Ranking minibinder variants against an ADF-H domain-containing protein

The target is an ADF-H domain-containing protein from Spermatophyta.

Target sequence: MANAASGMAVDDECKLRFLELKAKRTHRFIIYKIDEKKKMVVVEKVGEPVLNYDDFAATLPANECRYAIFDYDFVTEENCQKSKIFFIAWSPDTARVRSKMIYASSKERFKRELDGIQVELQATDSAEVGLDVIQGRAN

Starting binder: MDYGAIKRDVLVLMEPVHKLFRTMRRHGMAYTRIMAMLMPLIKAILKLLDDLENGRYGNVAERLRDGWRRYRIIKRLAEEEIARD

Here is the predicted structure of the unmutated complex.
């Protein structure tokens, strides 16, 4: 049943894990992957709250695309506790072109399922998701 | 009709379209109008490729020619926008 242009479906778990992260802060990050056979975005990994940014960055494969949510907690120079929910579109240059195009064209529909994203990053290498980039976009 | 050749030609078209997408993304939201034209082209190319892989051969040669035509128009418009910067 695909008589219209179809994007990737969104597995119910994707929204569930995001809502848990947003409402209860039970996850530090969520890694999403497109299952091309099922034509569906699915949860690949959920990061425990004890994990840090380096743990998150290590989960991003060097040659495959992913979407990710990262819950960035920080303390301002005024000692105020703050957090920002980052959406990261990970599309390394070494990934297959077909995959990069699929992730690019599916992104906006997928984001609509995740109400409450505060910052969006597009990244093709580890420098573009470095902690300095995250810190700069949080402020 | 050689559907294998058509599929290979679709893959040839994918490369410059993706390159154009990367270029427009680097220029950020200032080029949102170009991206609004480019994204439907990307989706059409992916649909055509999926149809070829699943034996849905309706108008595939015409769809490929249309893909090249749209790419050339969008590329020219994008180059004009960059030149105005």

All structures and binding effects described here are computed predictions, not laboratory measurements.

1. Leu49Gly removes a side chain on the binder's second helix that rests against target Arg98. In terms of predicted binding, it makes the binder far inferior to the running best, which remains the starting design. The mutant has no reliable placement on the target. Glycine probably costs both the packing against arginine's long stem and some helix stability.

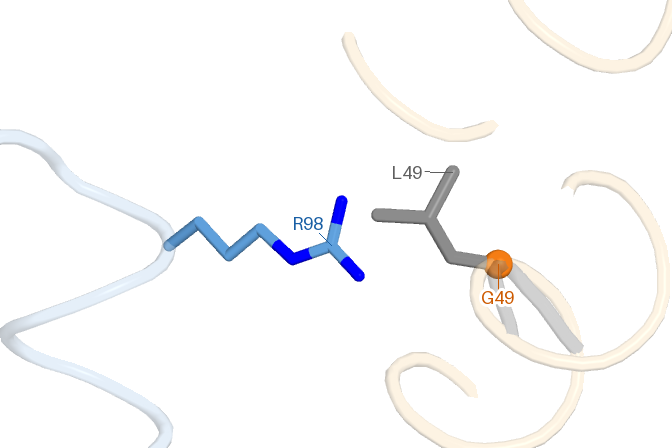
Leu49Gly overlaid on the earlier pose near target Arg98, with the old side chain gray, the new one orange and target residues blue. In every panel, a dashed line is a polar contact in that particular model; the text goes by what most predictions agree on, which may be fewer bonds.

2. His18Phe changes a first-helix residue that touches target Val97, Lys100 and Met101. As long as it is included, the binder is expected to underperform the running best, so His18 stays. The bound arrangement is uncertain, but the site may need histidine's particular shape or polarity.

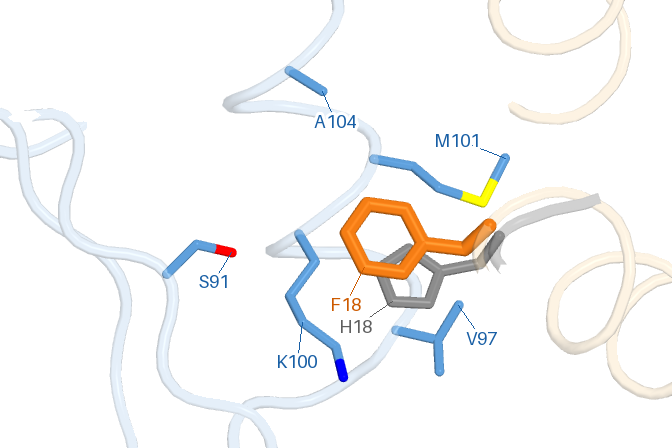
His18Phe with target Ser91, Val97, Lys100, Met101 and Ala104.

3. Glu53His replaces the second-helix glutamate that forms a salt bridge with target Arg98. The binder is now predicted to bind much less readily, and the mutation is dropped. No dependable complex emerges. Losing a negative charge beside the arginine is a plausible cause.

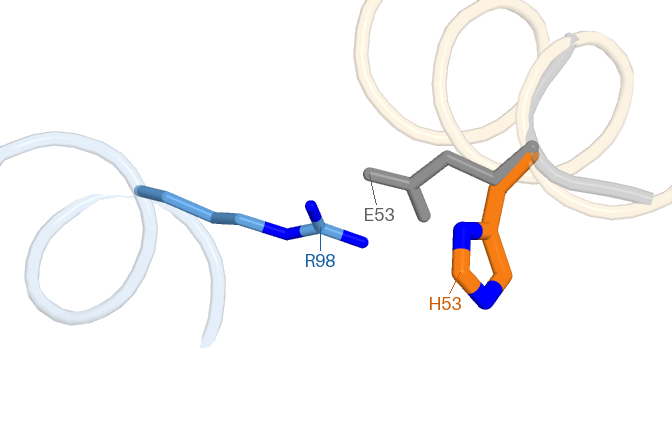
Glu53His overlaid on the earlier pose beside target Arg98.

4. Lys47Ile alters a second-helix position with no consistent target contact. Introduced into this binder, it is a neutral change for predicted binding and is not kept. The isoleucine only grazes target Ala5, suggesting that this position contributes little to the interface.

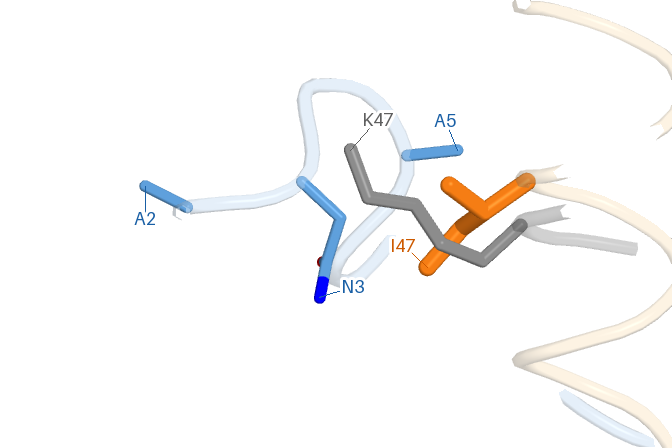
Lys47Ile with target Ala2, Asn3 and Ala5.

5. Phe21Val shrinks the first-helix side chain lying against target Ala104. For modelled binding, this makes the binder inferior to the running best, and valine is set aside. Its contacts cannot be assigned with confidence, though it is probably too short to cover the surface around a small alanine.

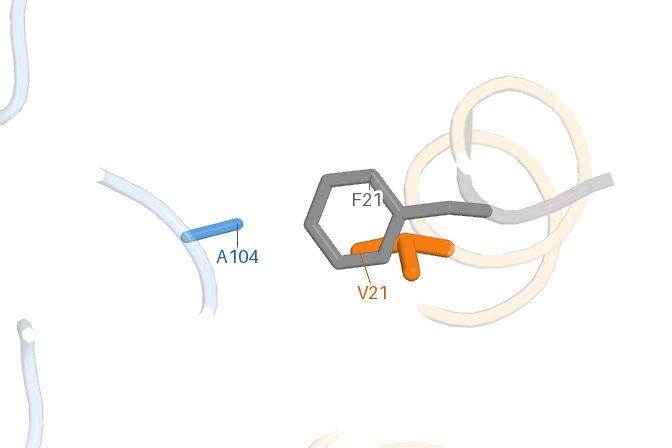
Phe21Val beside target Ala104.

6. Asp50Lys reverses the charge of a second-helix residue that forms a salt bridge with target Lys39. With it in place, the binder is expected to fall far behind the running best, so Asp50 stays. No clear binding mode is found. An attraction has presumably become a repulsion between two lysines.

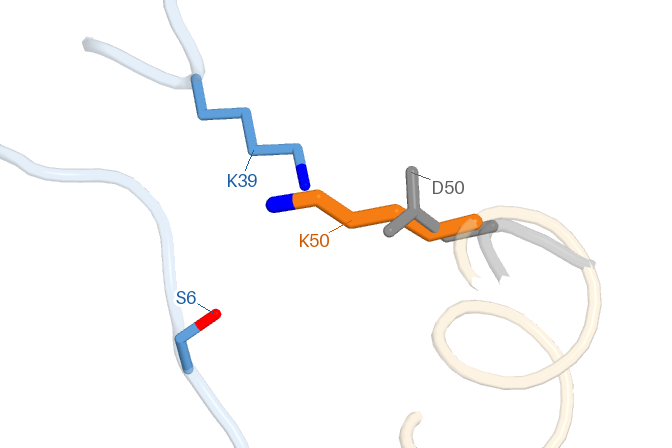
Asp50Lys overlaid on the earlier pose with target Ser6 and Lys39.

7. Ile42Ser puts a small polar residue where the second helix presses on target Met101. The binder now binds less readily in the prediction, and the mutation is discarded. Its position on the target is unresolved, but serine likely gives the methionine too little hydrophobic cover.

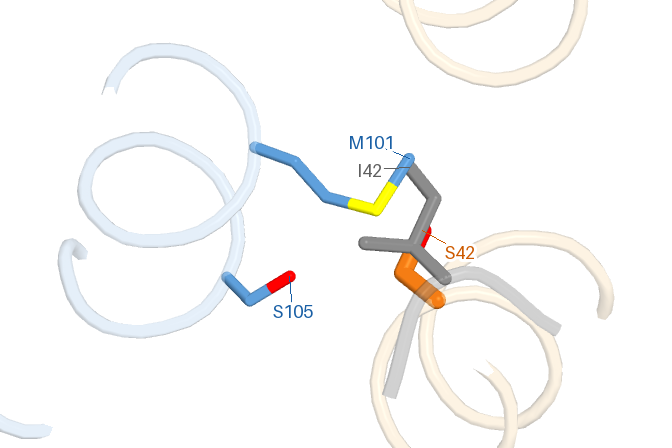
Ile42Ser with target Met101 and Ser105.

8. Val17Phe enlarges a first-helix residue that just brushes target Met101. In this binder it is a predicted setback for binding, so valine remains. There is no trustworthy pose to inspect. The ring may crowd a space that other binder side chains around the methionine already fill.

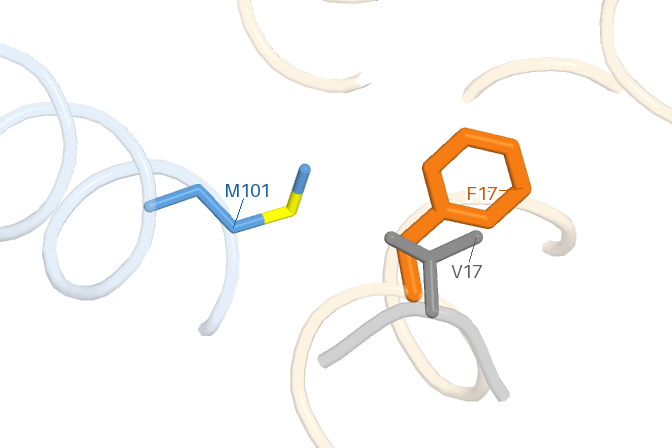
Val17Phe beside target Met101.

9. Asp50Asn swaps the binder's salt-bridge partner for target Lys39 for a neutral residue of similar size. Computed binding is inferior to that of the running best, which stands. This mutant also lacks a reliable placement. Neutralizing the charge costs less than reversing it, consistent with an electrostatic role in the starting design.

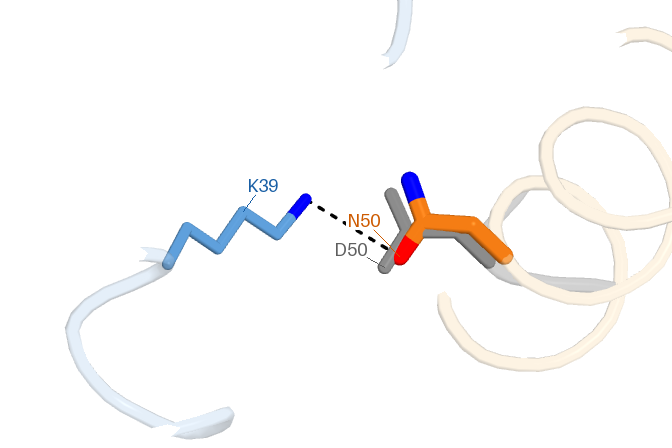
Asp50Asn beside target Lys39.

10. Ile42Arg brings a long, charged side chain to the second-helix position against target Met101. As long as it is present, the binder is predicted to underperform the running best by a wide margin, so Ile42 stays. The complex is poorly defined. Together with the serine result, this suggests a need for a hydrophobic residue, with arginine adding the burdens of bulk and buried charge.

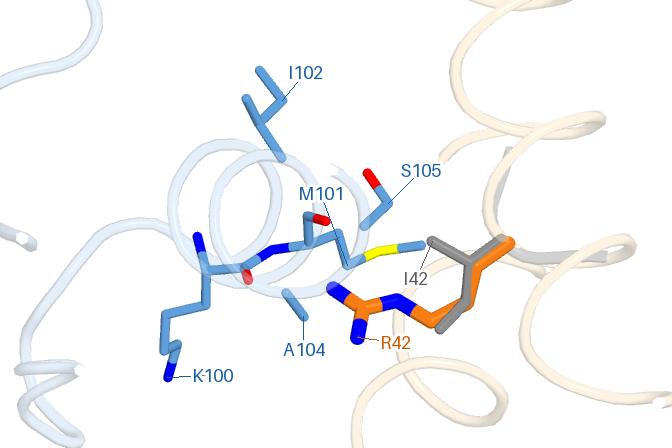
Ile42Arg overlaid on the earlier pose with target Lys100, Met101, Ile102, Ala104 and Ser105.

11. His18Thr shortens the binder residue that meets target Val97, Lys100 and Met101. The binder is now expected to bind far less readily, and threonine is not retained. No convincing bound structure appears. Since both a larger nonpolar ring and a small polar group lose ground, histidine's combination of flat shape and polarity may be what fits.

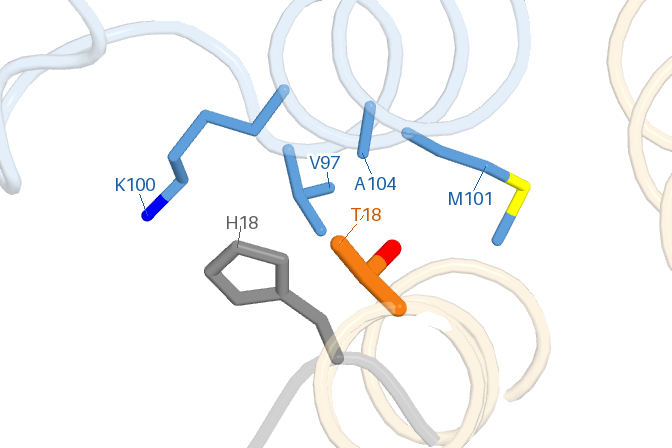
His18Thr with target Val97, Lys100, Met101 and Ala104.

12. Leu49Tyr places an aromatic ring where the binder's leucine lies against target Arg98. It is a neutral change for modelled binding and is not carried forward. Tyrosine keeps that packing and binder Glu15 gains contact with target Val97, while binder Arg25 leaves target Gln122 and binder Glu53 loses its salt bridge to Arg98. Position 49 seems to need bulk more than one exact shape, and the Glu53 bridge appears dispensable in this setting.

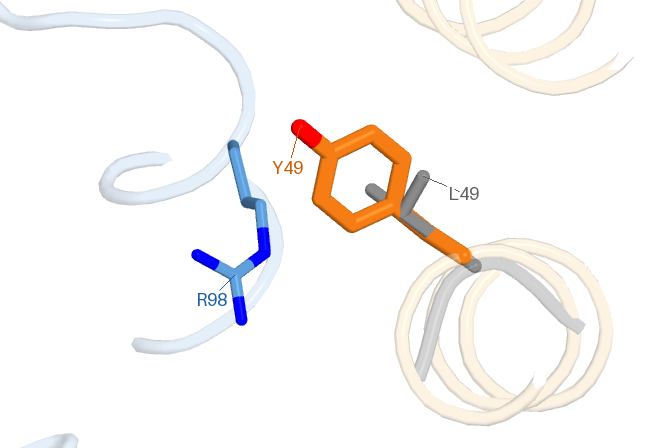
Leu49Tyr beside target Arg98.

13. Glu15Arg reverses a charge on the first helix, at a residue that only skims target Val97. In terms of predicted binding, it leaves the binder on par with the running best, so Glu15 stays. The arginine settles against Val97, binder Tyr31 gains packing and a hydrogen bond with target Glu108, and binder Arg25 loses contact with target Gln122. These shifts may be minor or may cancel out.

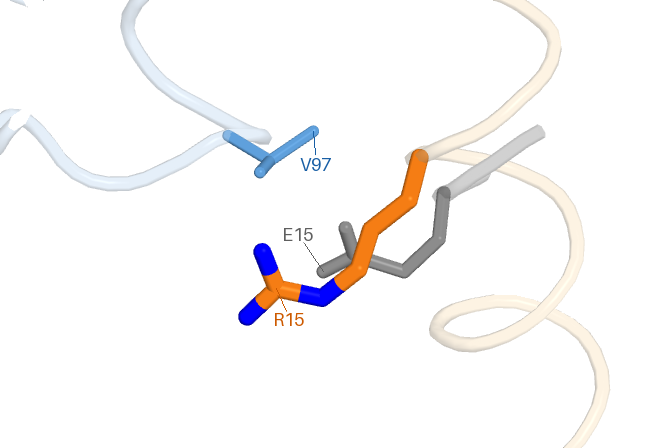
Glu15Arg beside target Val97.

14. Phe21Tyr adds a hydroxyl to the binder ring covering target Ala104. With it included, the binder is expected to outbind the starting design, and this mutant becomes the running best. Tyrosine still sits on Ala104, while binder Glu15 gains packing with target Val97 and binder Arg25 loses it with target Gln122. The same two shifts accompany the neutral Leu49Tyr, so the contacts do not explain the gain. The hydroxyl may suit the polar surroundings while the ring preserves the reach that valine lacks.

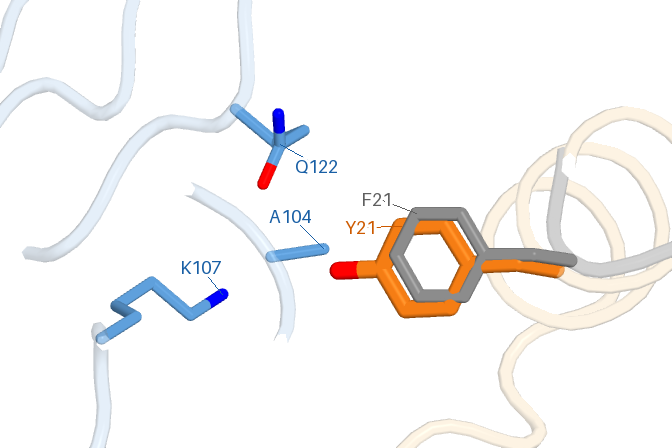
Phe21Tyr with target Ala104, Lys107 and Gln122.

15. Leu46Gly, made on the Phe21Tyr design, strips away a second-helix side chain touching target Met101 and Ile102. The binder now binds much less readily in the model, so Leu46 is kept. The mutant cannot be placed with any certainty. Glycine probably leaves a hole in the hydrophobic contact and loosens the helix.

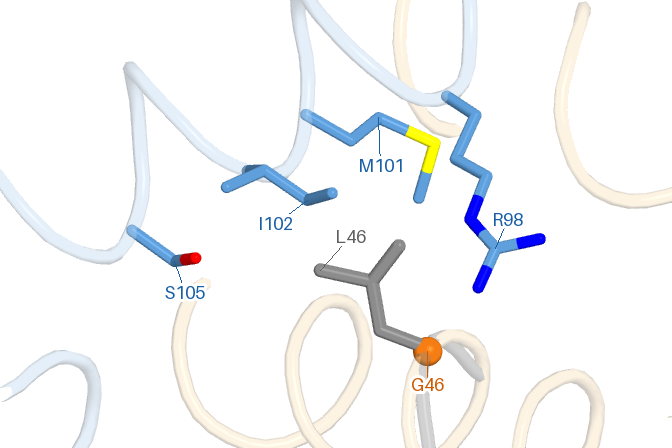
Leu46Gly overlaid on the earlier pose with target Arg98, Met101, Ile102 and Ser105.

16. Arg22Ile replaces a first-helix arginine that forms a salt bridge with target Asp93. Introduced into this binder, it is a predicted improvement for binding, making Phe21Tyr/Arg22Ile the running best. The isoleucine nestles against target Gln122 and Thr124, and binder Arg26 gains a hydrogen bond to Thr124. Binder His18 loses contact with target Val97, and binder Asp50 loses its bridge to target Lys39. Close packing here apparently outweighs those losses, perhaps because salt bridges exposed to water often contribute little.

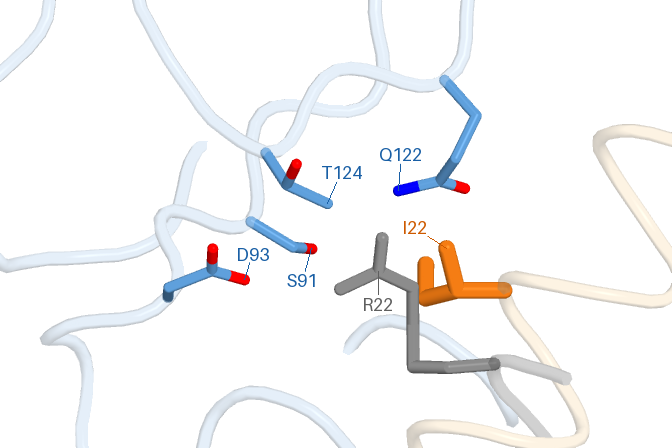
Arg22Ile with target Ser91, Asp93, Gln122 and Thr124.

17. Arg25Ile changes a first-helix arginine that, in the running best, pairs with target Glu120 but also lies near the positive charge of target Lys107. For predicted binding, it makes the binder far superior to the running best, and it is kept. The isoleucine rests against Gln122 on a target strand. Relief of charge repulsion and the new packing probably more than repay the lost salt bridge.

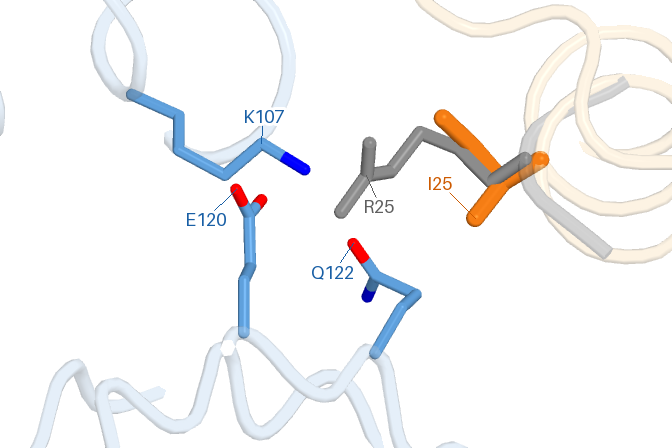
Arg25Ile with target Lys107, Glu120 and Gln122.

The best design overall is Phe21Tyr/Arg22Ile/Arg25Ile, which has a confidently modelled interface and is predicted to bind far better than the start.

Final sequence: MDYGAIKRDVLVLMEPVHKLYITMIRHGMAYTRIMAMLMPLIKAILKLLDDLENGRYGNVAERLRDGWRRYRIIKRLAEEEIARD

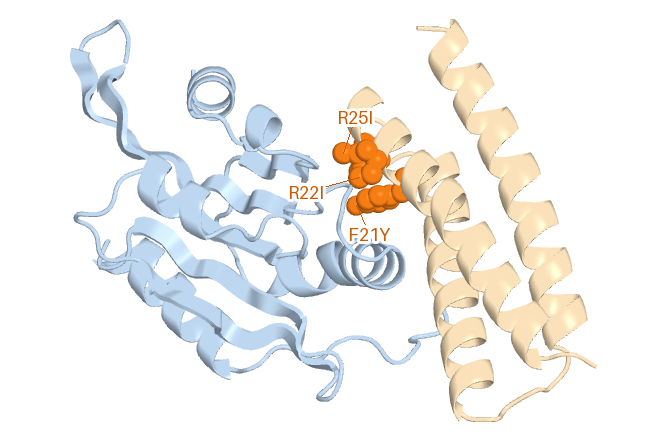
The whole final complex, with the target pale blue, the binder pale orange and the Phe21Tyr/Arg22Ile/Arg25Ile side chains as orange spheres.

The predictions favor a binder that surrounds target Met101 and its helix with closely fitted, mostly hydrophobic side chains. In the final design, binder Met14, Val17, His18, Ile42, Ile45 and Leu46 all touch that methionine, while binder Met39 and Lys43 lie against target Ser105. Among the residues compared, valine is preferred at 17, histidine at 18, isoleucine at 42 and leucine at 46. Target Arg98 is best served by leucine or tyrosine at binder position 49, with glutamate at 53.

Along the binder's first helix, the predictions favor tyrosine at 21, which covers target Ala104 and, in the final complex, hydrogen bonds to target Lys107. They also favor isoleucine over arginine at 22 and 25, facing the target's Gln122 and Thr124 patch. Polar contacts complete the interface, from binder Arg26 to target Thr124 and Glu128 and from binder Tyr31 to target Glu108 and Lys111, although no mutant tests these directly. Binder positions 15 and 47 each tolerate the one substitution tried.

The changes to avoid, on these predictions, are glycine at 46 or 49, polar or charged residues at 42, a bulky ring at 17, a short side chain at 21, phenylalanine or threonine at 18, and histidine at 53. Aspartate also remains the safer choice at 50: its salt bridge is absent from the final complex, but both replacements weaken predicted binding in the starting design.